Researcher: Which surface does this minibinder cover? The target is a Transferrin-binding protein B C-lobe/N-lobe beta barrel domain-containing protein, possibly just one domain of it.

Target sequence: MSPKRTMRPQVEMMDSRVLLSGLHPLQRKFVDLTGPLMRHDAWSAPKSTGRSAYVYNFQGSGGLAAMGAVQTSGSVTDTVRAGAHSYRGNLTLANTQGSVKITIRADSYKITGGTGAFKGATGLGGVAFGTRSNGELAGLALNADM

Starting binder: MNKDDFDWDKFKKVFKELLEVLEKNGYSSKEEYEKELEELEEIYEEKDPEDAFEFMYEVIYKYRKNIKKNKKAYELRKKLFKIEADYYVKNQ

Modeller: Mostly β-strands. The binder's fourth helix lies across target P36, M38, A128 to R132, A138, A141 and N143, while its third helix meets T34 and both ends of the target chain. The structures are computed rather than measured, so every effect on binding is a prediction. Each variant is compared with the parent, the best design so far.

Researcher: What about F81A with E84K? In helix 4, F81 rests against target N143, and E84 against A141.

Modeller: Predicted binding is reduced, and the variant has no reliable placement. Losing the ring or reversing the charge could be responsible, but the replacements cannot be judged separately.

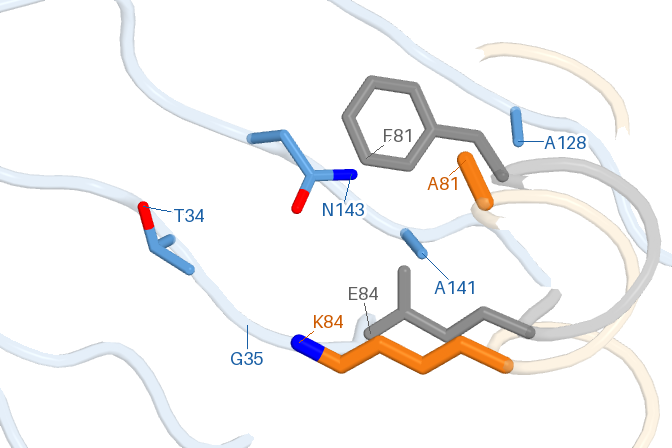
F81A and E84K near target T34, A141 and N143, with old side chains gray, new ones orange and target residues blue. These views use one predicted model apiece and draw its polar contacts as dashes; the description keeps to bonds found in a majority of the models.

Researcher: And E39W, in helix 2, where the glutamate has no lasting target contact?

Modeller: The predicted effect is negative. The binder's position becomes uncertain, and the contacts do not explain why.

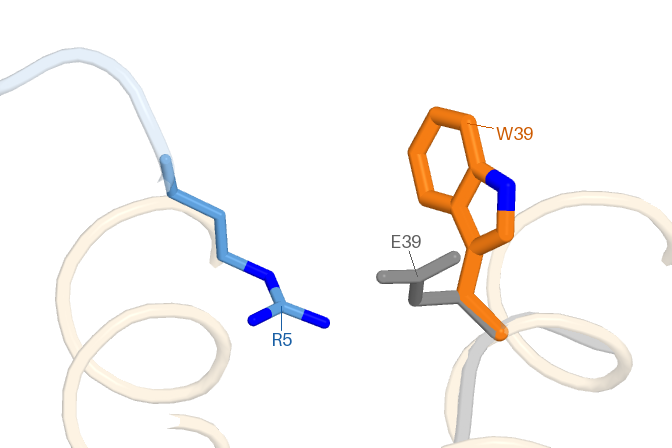
E39W overlaid on the parent's pose, with target R5.

Researcher: Binder V89, late in helix 4, touches target M38, G130, R132 and A138. What does V89F do?

Modeller: The modelled interface deteriorates, leaving no dependable arrangement. A phenyl ring may be too large for the space that valine occupies.

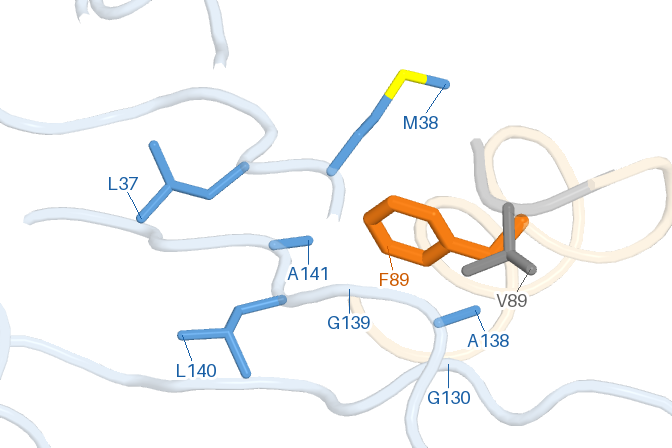
V89F with target M38, G130, A138 and A141.

Researcher: K82, also in helix 4, hydrogen-bonds to the backbone of target F129. How does K82M fare?

Modeller: It is expected to reduce affinity, and no clear binding mode emerges. Methionine's side chain cannot donate that hydrogen bond, which is a plausible cause.

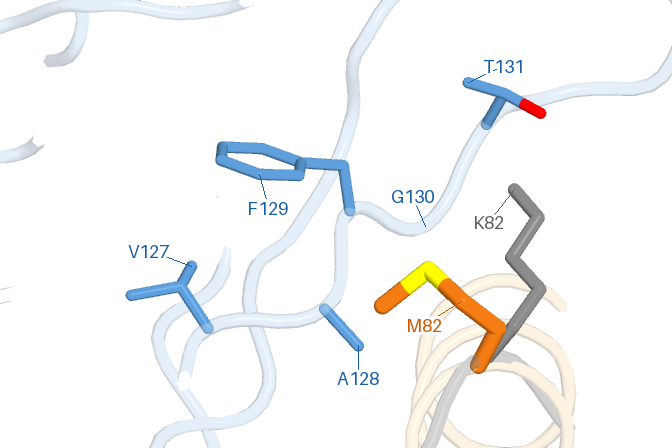
K82M overlaid on the parent's pose, beside target V127 to T131.

Researcher: E54D shortens a helix 3 side chain that lies against target R5. What follows?

Modeller: Predicted binding is reduced, with the complex poorly defined. Aspartate keeps the charge, so its shorter reach or weaker preference for helices may matter.

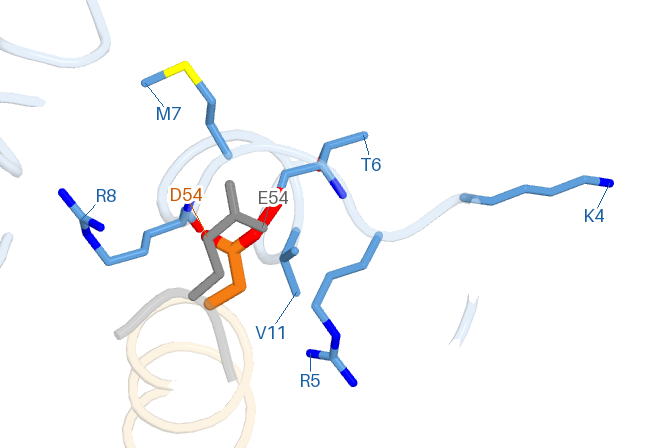
E54D with target K4 to R8 and V11.

Researcher: Y61, in helix 3, contacts target R8, P9 and M146. What happens with Y61E?

Modeller: The predicted effect is negative, and no new contacts can be trusted. One possibility is that a negative charge is unwelcome near target D145.

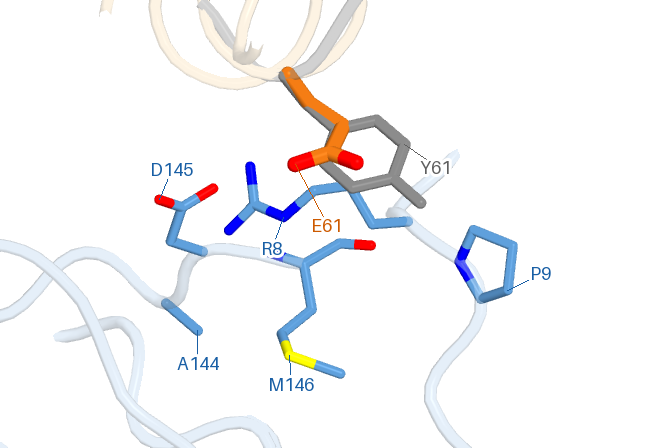
Y61E overlaid on the parent's pose, with target R8, P9, D145 and M146.

Researcher: And Y74W with Y88L, both in helix 4? Y74 hydrogen-bonds to target D107, and Y88 covers P36 and M38.

Modeller: The pair is expected to reduce affinity. The binder finds no convincing position; a disturbed hydrogen bond or leucine's shorter reach might contribute, but neither is isolated.

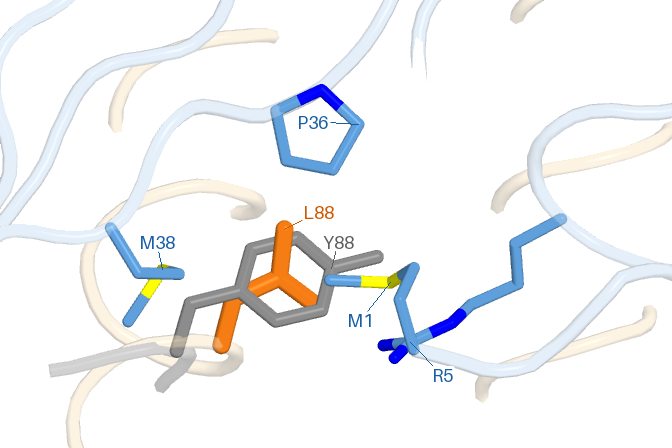
Y88L with target M1, R5, P36 and M38.

Researcher: What does E39A do at the helix 2 position that lacks a regular target partner?

Modeller: The modelled interface deteriorates and the placement is doubtful. Small and large replacements both fare poorly, so the glutamate's charge may help indirectly, though no contact shows this.

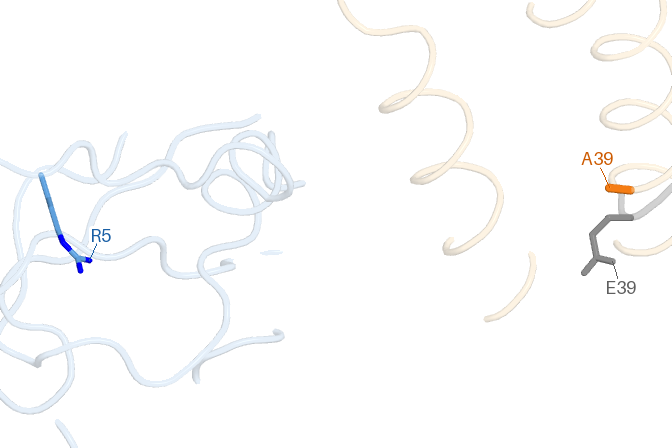
E39A with target R5.

Researcher: F81Y adds a hydroxyl to the binder ring beside target N143. What is the result?

Modeller: Predicted binding is reduced, without a well-defined complex. The hydroxyl may crowd the site or be buried without a hydrogen-bond partner.

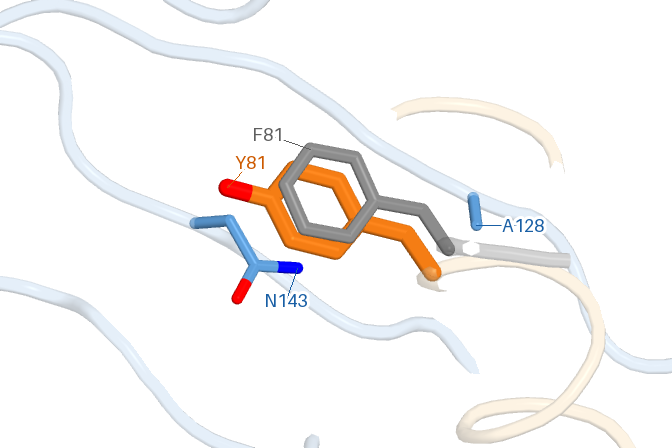
F81Y with target A128 and N143.

Researcher: What about Y61F with V89F? The tyrosine meets target R8, P9 and M146, and the valine meets M38, G130, R132 and A138.

Modeller: Their predicted effect is negative, and the geometry is unresolved. V89F is unfavorable alone, so this says little about Y61F. The starting design remains the parent.

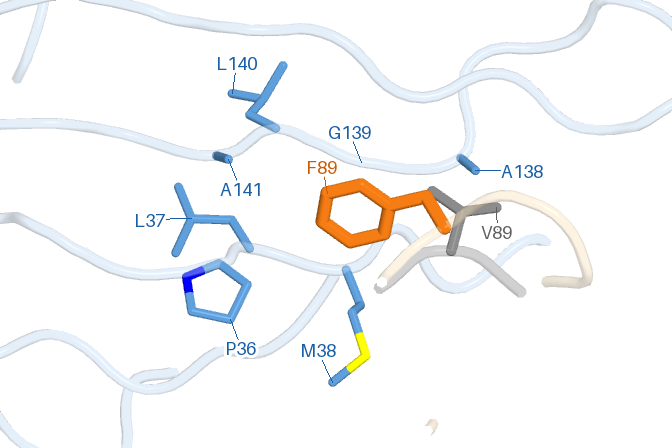
V89F with target P36, M38, A138 and A141.

Researcher: And F6L with F55H? Binder F6 is in a loop with no persistent target contact, and F55, in helix 3, only grazes target R5.

Modeller: The modelled interface improves, and both replacements enter the parent. Neither new residue holds a target contact. Elsewhere, binder Y88 gains contact with target A141, while binder E54 leaves target R5. The benefit may come indirectly from how the helices settle, and neither replacement can take sole credit.

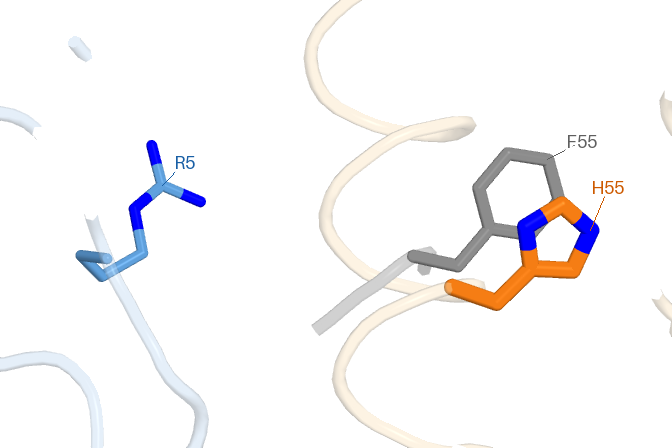
F55H with target R5.

Researcher: On this parent, what does K82E do to the lysine site that bonds to target F129's backbone?

Modeller: Predicted binding is sharply reduced, and the binder cannot be placed reliably. Like methionine, glutamate offers no side-chain donor, and its charge may also repel the backbone carbonyl oxygen.

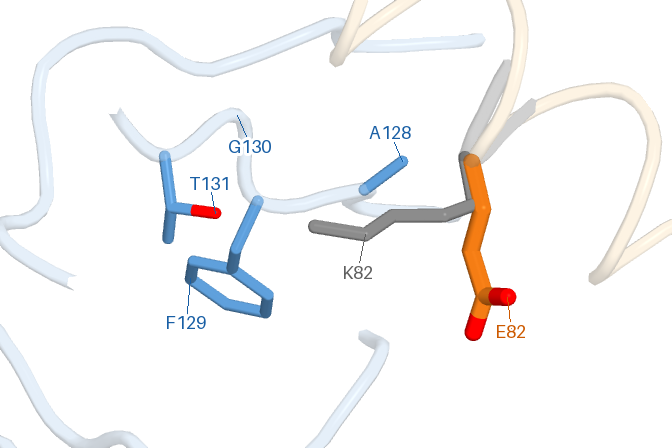
K82E overlaid on the parent's pose, beside target A128 to T131.

Researcher: Binder Y61 now touches just target M146. How does Y61K fare?

Modeller: The predicted effect is strongly positive, and K61 is carried forward. It has no consistent target partner, so direct contacts do not explain the gain. Given the opposite result with glutamate on the earlier parent, positive charge may suit a region that includes target D32 and D145.

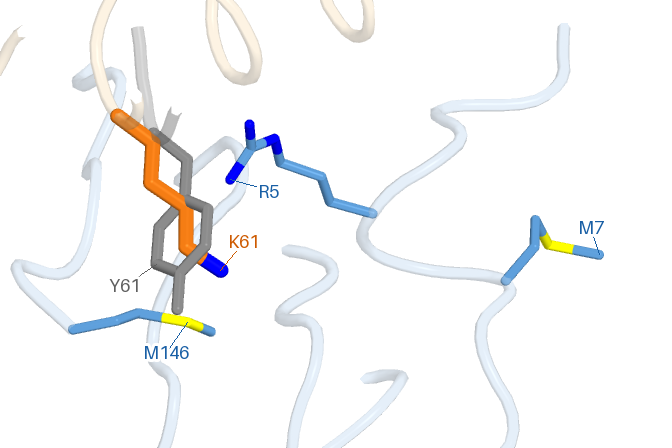
Y61K with target R5, M7 and M146.

Researcher: What about Y88R, where the binder's tyrosine lies against target P36, M38 and A141?

Modeller: It is expected to enhance affinity greatly, and it joins the parent. R88 keeps the contacts with P36 and M38 but not A141. Binder R64 gains contact with target A144, while binder D86 loses its hydrogen bond to target T131's backbone and binder V89 parts from M38. Arginine's long stem may preserve the packing while its charged tip stays hydrated, though the adjustments elsewhere could matter too.

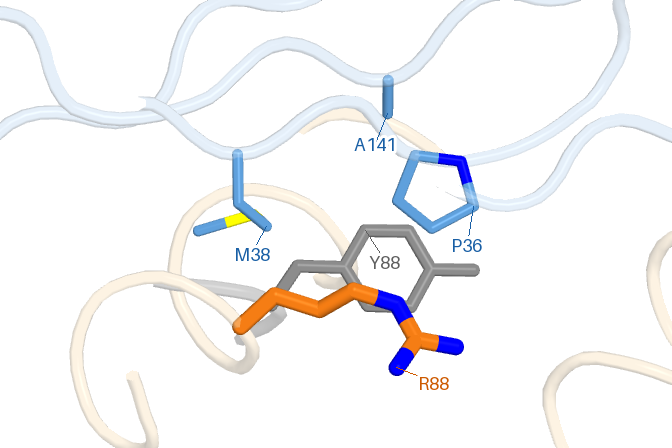
Y88R with target P36, M38 and A141.

Researcher: Q92, at the binder's C-terminus, touches target M38 and hydrogen-bonds to R132 and the backbone of R39. What does Q92R do?

Modeller: The modelled interface deteriorates. R92 still touches M38 but makes neither hydrogen bond, and binder Y74 loses its packing and hydrogen bond with target D145. Glutamine's neutral amide can both donate and accept, which probably suits a site between target arginines better than another positive charge.

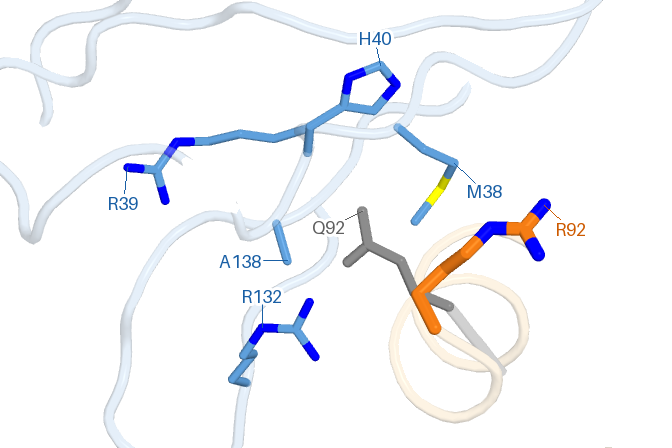
Q92R with target M38, R39, H40 and R132.

Researcher: And A85W with D86S, in helix 4? A85 sits against target A128, while D86 only brushes F129, G130 and T131.

Modeller: Predicted binding is greatly reduced. W85 reaches target M38, G130 and A138 to A141, S86 has no stable contact, and the binder shifts. Binder Y57 gains target G35 and P36, and binder K61 forms a salt bridge with target D32, but binder Y74 and R77 both lose hold of target D145. The bulky tryptophan may displace the helix, although D86S could share the blame.

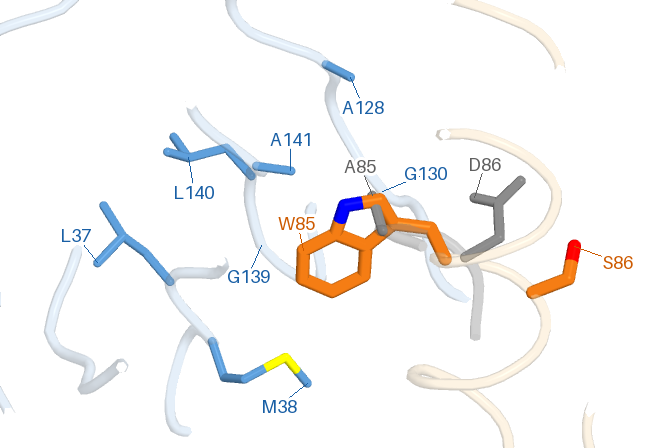
A85W and D86S with target M38, A128, G130 and G139 to A141.

Researcher: In the parent, F81 contacts target T34, A141, L142 and N143. What happens with F81W?

Modeller: The predicted effect is strongly negative. W81 keeps L142 and N143 but loses T34 and A141, while binder V89 regains target M38. Alongside the tyrosine result, this suggests a site that fits phenylalanine's shape more closely than that of larger rings.

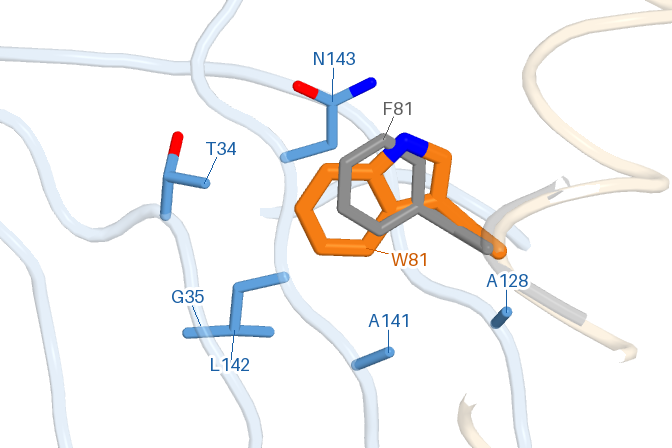
F81W with target T34, A141, L142 and N143.

Researcher: Which design comes out best overall?

Modeller: The one carrying F6L, F55H, Y61K and Y88R. Its predicted binding is greatly improved over the start, and its interface is modelled with confidence.

Final binder: MNKDDLDWDKFKKVFKELLEVLEKNGYSSKEEYEKELEELEEIYEEKDPEDAFEHMYEVIKKYRKNIKKNKKAYELRKKLFKIEADYRVKNQ

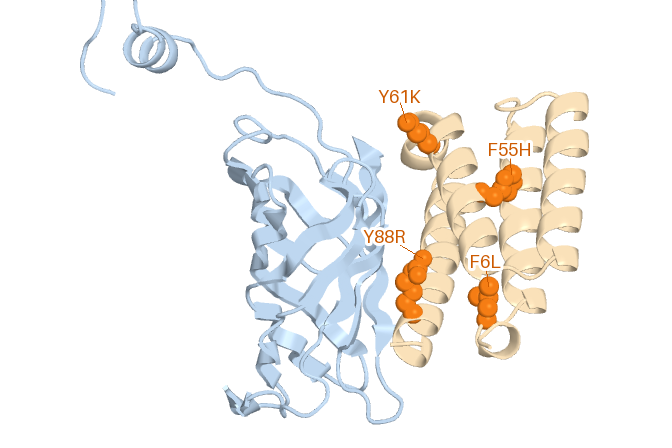
The whole final complex, with the target pale blue, the binder pale orange and side chains that differ from the start as orange spheres.

Researcher: What does this target want from a binder?

Modeller: The predictions favor a helix fitted closely to the target's strands. On the binder, that means phenylalanine at 81, a small residue such as alanine at 85 against target A128, compact valine at 89, and arginine at 88 over target P36 and M38. From the neighboring helix, Y57 adds contact with target T34.

Polar contacts surround this packing. Binder K82 bonds to target F129's backbone, and Q92 to target R132 and the backbone of R39. Binder R64, R77 and K78 form salt bridges with target D32, D145 and D107 respectively, and binder Y74 also bonds to D145, though these roles rest on modelled contacts rather than isolated replacements. Lysine at 61 and the pairing of L6 with H55 are favored despite lacking steady contacts.

The predictions argue against larger rings at 81, extra bulk at 89 and probably 85, losing the donor at 82, an acid at 61, and arginine at 92. They also favor keeping the binder's glutamates at 39 and 54, at least in the starting design.